The target is a DUF4440 domain-containing protein from Nitrosomonadales.

Target sequence: MAKQSDDIEVIKQLAEDWRSGWLAGDAEALLSLYADDPVLMPSGQPAVFGKDAIRPLYQSVLKEYIFKSQTRLMDIEASGDLGYFWSTYKLTATPKAGGESFEEEGKSVFIVKRQHGGAWKISRLIDNSDRVPTSS

Starting binder: SRRRRRRAARSPEFLARALFAILQIVVRYRQYVEENGGGQEEFERENTERYARFYGLSDEQAAVFRELLAEKIEELKQ

A model of the two together, with the target as the first chain:
Amino acid sequence: MAKQSDDIEVIKQLAEDWRSGWLAGDAEALLSLYADDPVLMPSGQPAVFGKDAIRPLYQSVLKEYIFKSQTRLMDIEASGDLGYFWSTYKLTATPKAGGESFEEEGKSVFIVKRQHGGAWKISRLIDNSDRVPTSS
Amino acid sequence: SRRRRRRAARSPEFLARALFAILQIVVRYRQYVEENGGGQEEFERENTERYARFYGLSDEQAAVFRELLAEKIEELKQ
């Protein structure tokens, strides 16, 4: 009971660190939050397997855009070495080169695993944009 | 209207969103070519169609997206 409560607080901090990493534009901070063999499942794109594939994705977009987000943590659960949390978000991405921002809304589910040593890391990240189609 | 579709296909918001996706797509290009034994045109087509389905792009928007994707692939080759 007390141990599960401690796990929930650690996972809450992981959620905050993930959000803060995007706000700071810090690709290595974001990558440090992942387990060894993570899978990223972006909205409308193929899955990305492993940190070595995720790193250039994050580096590329963080080089060209500034991100702000409002997130709301909805559920967080942990049992043994496995847990999850999910959040809704409203994201604004602003090109550093100038021009118009764009906005994205959606929700993300994070499957998290406790590592040897007690740290919790992201094993799977599923993003699901509420993206509304353009008019036809 | 054709005019509205042309404006949507070149709007600053559309271009910014497209570039954001393209930056993520092009990092996979070299691995794709290696795994598939070539296929730049198929890579462009597949990724354009996937993005267009997800966002409901008009034909005009999809053509712009593919043009931008091709440009970024050429930059990668330099």
């Amino acid at each position: 009971m007390a141990k599960q409560s401690d796990d929930i607080e650690v996972i809450k901090q992981l959620a905050e660190d993930w959000r803060s990493g995007w706000l700071a534009g810090d690709a290595e901070a974001l990558l440090s939050l992942y387990a060894d063999d993570p899978v990223l499942m972006p909205s409308g794109q193929p899955a990305v397997f492993g940190k070595d594939a995720i790193r250039p994705l994050y580096q590329s977009v963080l080089k060209e855009y500034i991100f702000k987000s409002q997130t709301r943590l909805m559920d967080i659960e942990a049992s043994g070495d496995l847990g999850y949390f999910w959040s809704t978000y409203k994201l604004t991405a602003t090109p550093k080169a100038g021009g118009e921002s764009f906005e994205e809304e959606g929700k993300s589910v994070f499957i998290v695993k406790r590592q040897h040593g007690g740290a919790w890391k992201i094993s799977r990240l599923i993003d699901n944009s509420d993206r509304v189609p353009t008019s036809s | 209207s054709r005019r509205r579709r042309r404006r949507a296909a070149r709007s600053p918001e559309f271009l910014a969103r497209a570039l954001f996706a393209i930056l993520q797509i092009v990092v996979r290009y070299r691995q794709y070519v290696e795994e598939n034994g070539g296929g730049q045109e198929e890579f462009e087509r597949e990724n354009t169609e996937r993005y267009a389905r997800f966002y409901g792009l008009s034909d005009e928007q999809a053509a712009v997206f593919r043009e931008l994707l091709a440009e970024k692939i050429e930059e990668l080759k330099q």

All structures, and the effect of every substitution, come from computer predictions rather than measurements.

## Leu23Val+Val27Ala

What happens when Leu23Val+Val27Ala shrinks two hydrophobic side chains on the binder's second helix? The candidate is predicted to bind better and becomes the baseline.

Leu23 lies against target Glu64 and Tyr65, with a backbone hydrogen bond to Ser60; Val23 instead nestles against Ser60, Val61 and Glu64. Binder Ala27 keeps valine's contact with target Leu57 but gives up Pro56. Smaller side chains may fit this target helix more comfortably, though neither substitution can be credited alone.

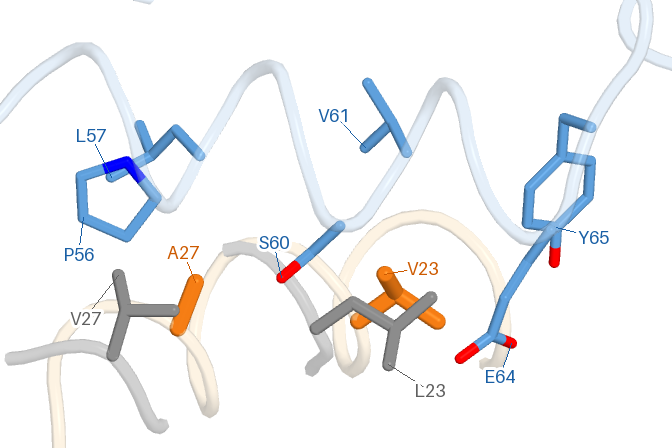
Leu23Val+Val27Ala, with old side chains in gray, new ones in orange, and target Pro56, Leu57, Ser60, Val61, Glu64 and Tyr65 in blue. Dashes in these pictures mark polar contacts in a single prediction; the text counts only contacts that most of the models share.

## Arg50Leu

How does Arg50Leu, on the binder's third helix, fare? It is predicted to bind far worse than the baseline.

Arg50 stretches along the target loop of Gly44, Gln45 and Pro46. Leucine still meets Gln45 and Pro46 but misses Gly44, suggesting that arginine's reach or its charged tip matters here.

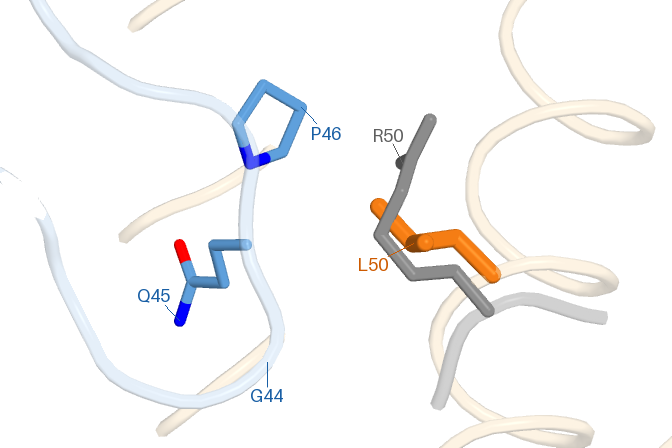
Arg50Leu beside target Gly44, Gln45 and Pro46.

## Arg50Glu

What if Arg50Glu reverses the charge there? This is predicted to diminish binding sharply.

The binder can no longer be placed reliably, so there are no new contacts to examine. An acid may be a poor substitute for arginine near the target loop's backbone oxygens.

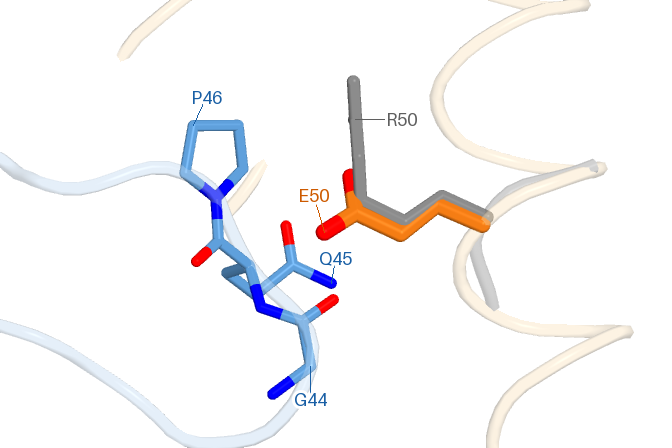
Arg50Glu laid onto the baseline's pose, with target Gly44, Gln45 and Pro46.

## Arg28Lys

And Arg28Lys, which exchanges one positive side chain for another on the binder's second helix? The candidate is predicted to bind much worse.

In the baseline, Arg28 rests on target Pro46 and hydrogen-bonds to the backbone of Pro46 and Ala47. With lysine, no trustworthy arrangement emerges. Its single amine probably cannot reproduce the bonding of arginine's broad, flat guanidinium group.

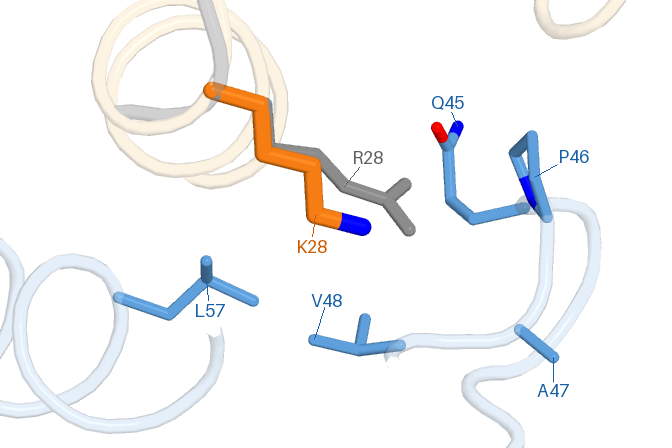
Arg28Lys near target Gln45, Pro46, Ala47, Val48 and Leu57.

## Gln24Glu

What comes of Gln24Glu, which turns an amide on the same helix into an acid? Binding is predicted to diminish greatly.

Both side chains touch target Val61, so that contact does not explain the loss. Elsewhere, binder Arg28 stops resting on target Pro46 and gains a hydrogen bond to Gln45. The new charge may distract this arginine, or be costly to bury beside a valine.

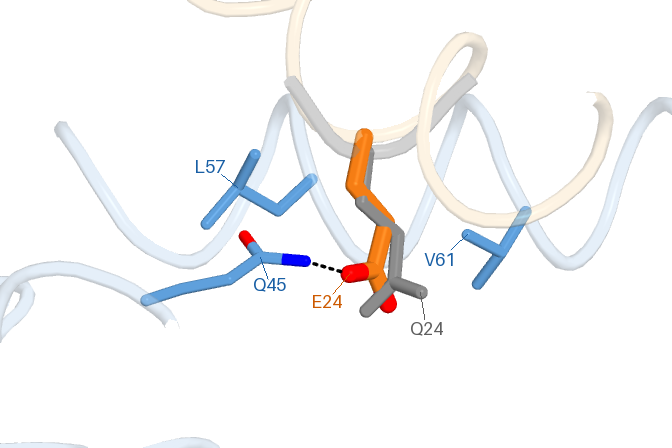
Gln24Glu with target Gln45, Leu57 and Val61.

## Leu19Arg

How about Leu19Arg, replacing a hydrophobic residue on the second helix with a charged one? It is predicted to boost binding, and joins Leu23Val+Val27Ala in the baseline.

Leucine and arginine alike only graze target Tyr65. Farther off, binder Phe54 gains a backbone hydrogen bond to target Arg131, while binder Glu13 and Arg17 lose contacts with target Thr134 and Val132, respectively. These shifts do not clearly explain the gain.

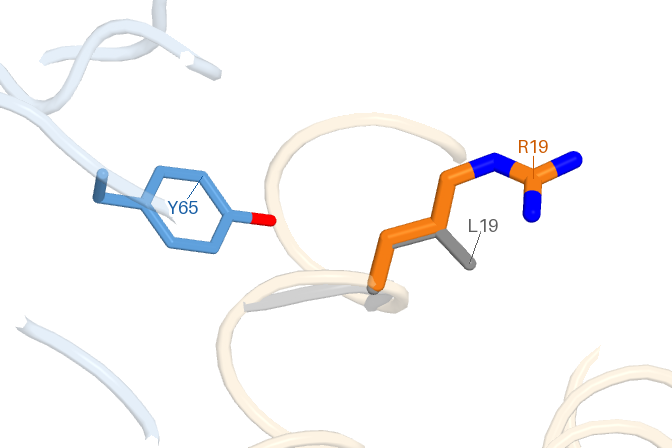
Leu19Arg next to target Tyr65.

## Gln31Arg

What does Gln31Arg do, farther along that helix? Predicted binding is about the same, so the baseline stays.

Gln31 scarcely reaches target Ala53, whereas arginine lies against it and hydrogen-bonds to the backbone of Asp52. Perhaps these peripheral contacts only repay the cost of holding a flexible side chain still.

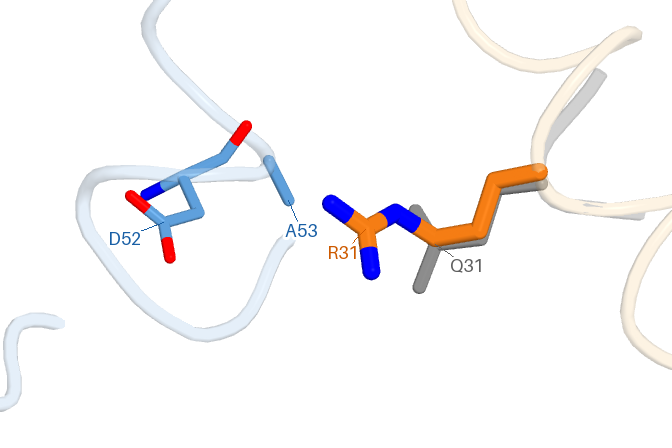
Gln31Arg beside target Asp52 and Ala53.

## Arg17Met

Suppose Arg17Met removes a charge from the second helix: what follows? The candidate is predicted to bind about as well as the baseline, and is not kept.

Arg17's salt bridge to target Glu104 gives way to methionine packing against Phe102 and Arg131, which may be an even trade. Binder Phe54 also loses its contacts with target Arg131, so its recently gained hydrogen bond seems dispensable.

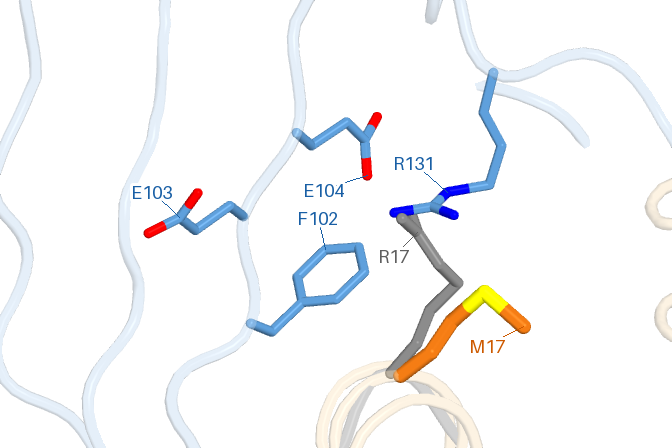
Arg17Met among target Phe102, Glu103, Glu104 and Arg131.

## Ser58Ala

What is the effect of Ser58Ala, which removes a hydroxyl from a binder loop? Predicted binding hardly moves, and serine stays.

Neither residue has a lasting contact with the target, so there is probably little at the interface to gain or lose.

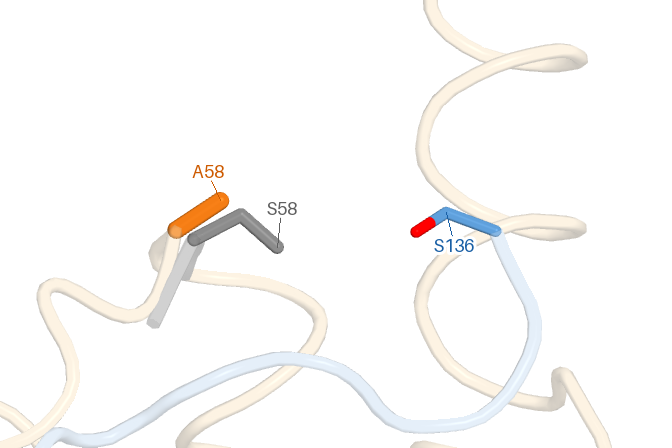
Ser58Ala with target Ser136.

## Asn47Leu+Phe54Asp

Where does Asn47Leu+Phe54Asp, on the binder's third helix, lead? The pair is predicted to bind far worse.

Phe54 covers target Ser43, Gly44 and Arg131 and makes a backbone hydrogen bond to Arg131. Aspartate surrenders all of this and merely brushes Pro133. Binder Leu47 loses only asparagine's faint touch on target Gln45. The missing ring is the likelier cause, but the substitutions are not tested separately.

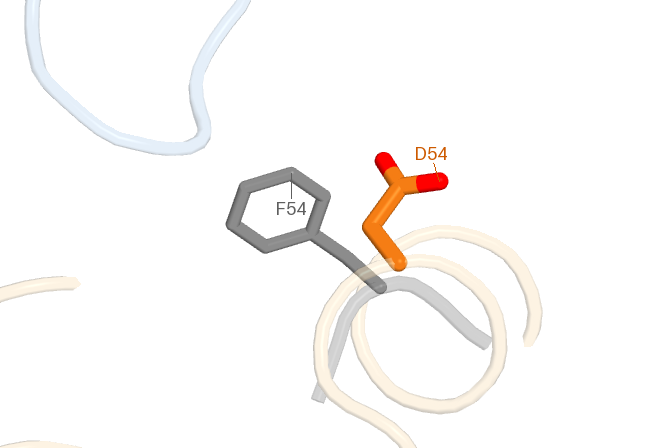
Phe54Asp, with the old binder laid onto the new pose and no target residue near enough to draw.

## Gln31Arg+Phe54His

What if Gln31Arg+Phe54His puts a smaller, polar ring at binder position 54? Predicted binding is roughly level with the baseline, which stands.

Histidine holds on to target Gly44 but not Ser43 or Arg131, and binder Arg31 again reaches target Asp52 and Ala53. Since Gln31Arg alone is neutral, histidine appears tolerated, perhaps because a flat ring can still lie over the glycine.

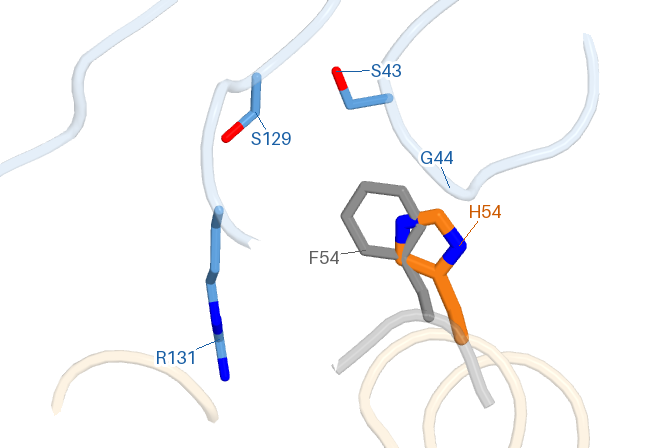
Phe54His with target Ser43, Gly44, Ser129 and Arg131.

## Gln31Arg+Glu34Ala

And Gln31Arg+Glu34Ala, which also removes an acid a turn along the second helix? This candidate is predicted to bind much like the baseline, and is set aside.

Arg31 repeats its contacts with target Asp52 and Ala53, while binder position 34 has no stable partner on the target before or after. Binder Arg28 loses its hydrogen bond to target Ala47 at no evident net cost.

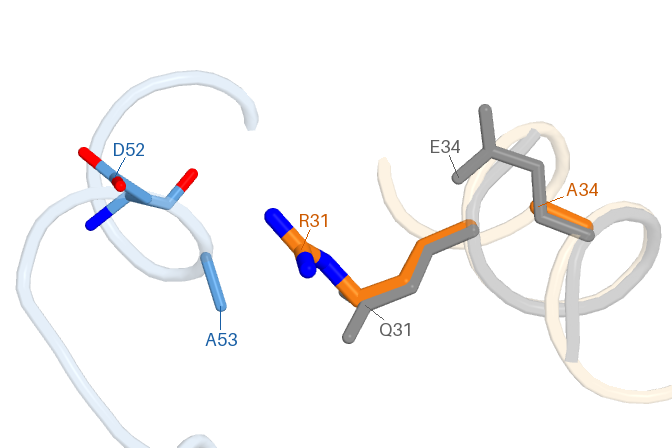
Gln31Arg+Glu34Ala with target Asp52 and Ala53.

## Arg50Trp

How does a large aromatic side chain do on the third helix, in Arg50Trp? It is predicted to diminish binding.

Like leucine, tryptophan contacts target Gln45 and Pro46 but not Gly44. Binder Arg28 also loses its hydrogen bonds to the backbone of target Pro46 and Ala47, hinting that Arg50 helps keep it seated on the loop.

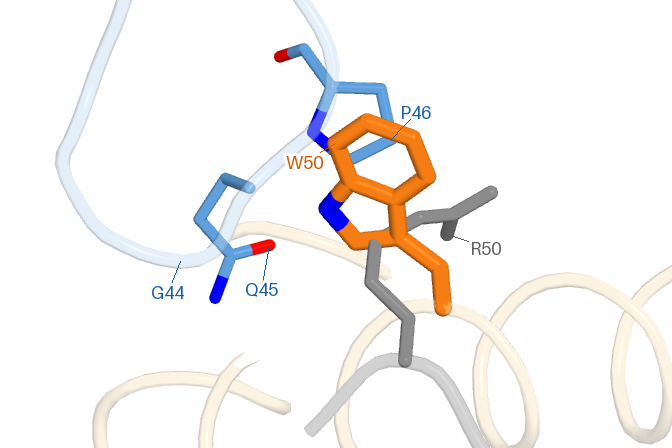
Arg50Trp beside target Gly44, Gln45 and Pro46.

## Gln31Val+Gln61Leu

What about Gln31Val+Gln61Leu, placing hydrophobic residues on the binder's second and fourth helices? Predicted binding is essentially unchanged, and neither is adopted.

Gln31 only skims target Ala53, as binder Gln61 does target Thr134 and Ser135. Their replacements make no persistent contact, so those light touches probably contribute little.

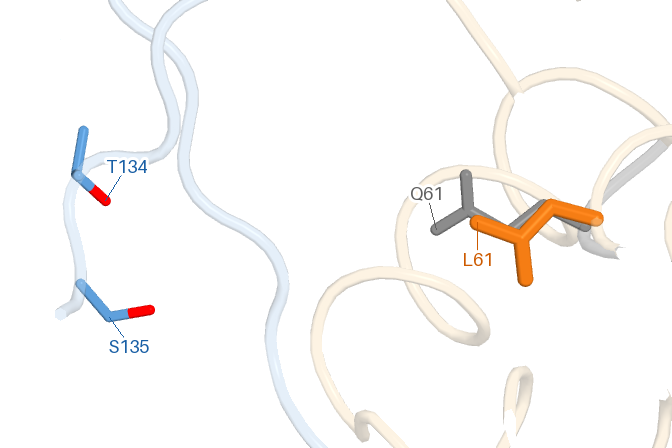
Gln61Leu near target Thr134 and Ser135.

## Arg50Gln

What happens with Arg50Gln, which is polar but uncharged? The candidate is predicted to bind worse.

Glutamine keeps only target Pro46, losing Gly44 and Gln45, and binder Arg28 again lets go of the loop's backbone. Polarity alone apparently cannot replace arginine's length and charge.

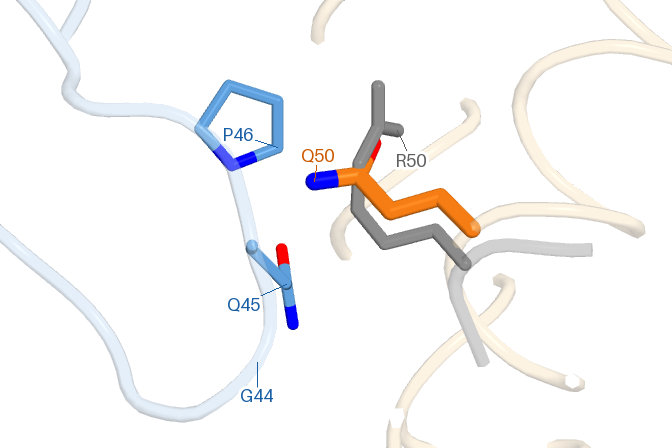
Arg50Gln beside target Gly44, Gln45 and Pro46.

## Arg28Glu+Arg50Phe

What if Arg28Glu+Arg50Phe changes both of these binder arginines together? The pair is predicted to diminish binding severely.

The arginines span the target loop from Gly44 to Ala47, and without them the binder's placement is too uncertain to read contacts from. This agrees with the earlier losses at each position, though their shares here cannot be separated.

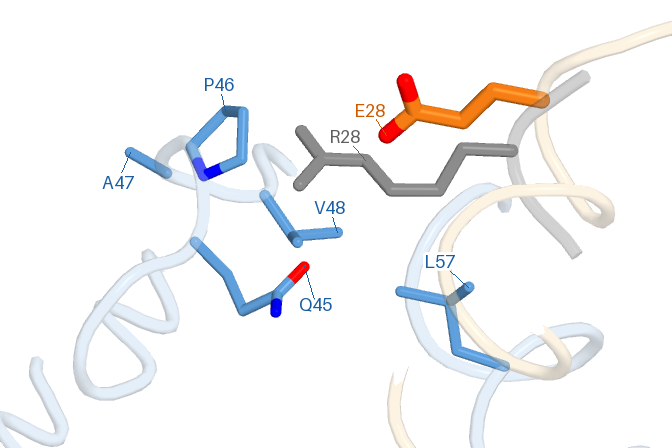
Arg28Glu near target Gln45, Pro46, Ala47, Val48 and Leu57.

## What this target wants

The best design overall carries Leu19Arg+Leu23Val+Val27Ala. It is predicted to bind better than the start, with a confidently modelled interface.

Final binder: SRRRRRRAARSPEFLARARFAIVQIVARYRQYVEENGGGQEEFERENTERYARFYGLSDEQAAVFRELLAEKIEELKQ

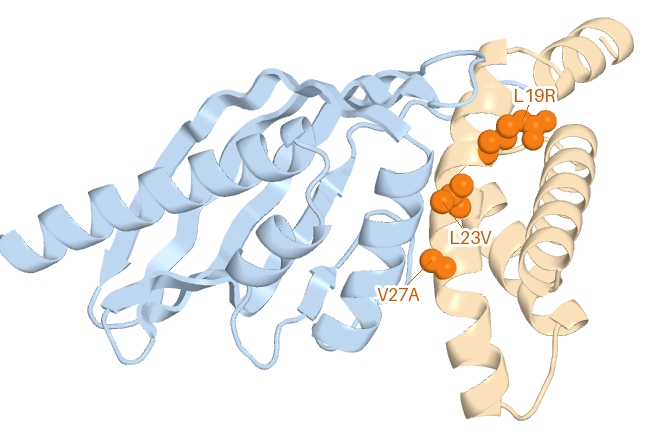
The whole final complex, with the target pale blue, the binder pale orange, and side chains that differ from the start as orange spheres.

Above all, the predictions favor arginines at binder positions 28 and 50, facing the target's Gly44 to Ala47 loop. One bonds to its backbone and the other lies along it, and every replacement tried is predicted to bind worse. Nearby, binder position 54 seems to want a ring, either phenylalanine or histidine.

Against the target helix bearing Leu57 and Val61, they favor the binder's compact Val23 and Ala27 as a pair, and neutral Gln24. Arginine is preferred over leucine at binder position 19, for unclear reasons.

Binder Phe20 sits among target Val61, Tyr65, Phe67, Ala93 and Phe102, and looks like a hydrophobic anchor. Binder Tyr55 meets target Arg131 and Thr134, and binder Lys72 forms a salt bridge with target Glu64. These positions are never varied, so their value is inferred from contacts alone.

Binder positions 17, 31, 34, 58 and 61 accept the substitutions tried without benefit. The predictions argue against an acid at 24, probably one at 54, and giving up either loop-facing arginine, even for lysine at 28.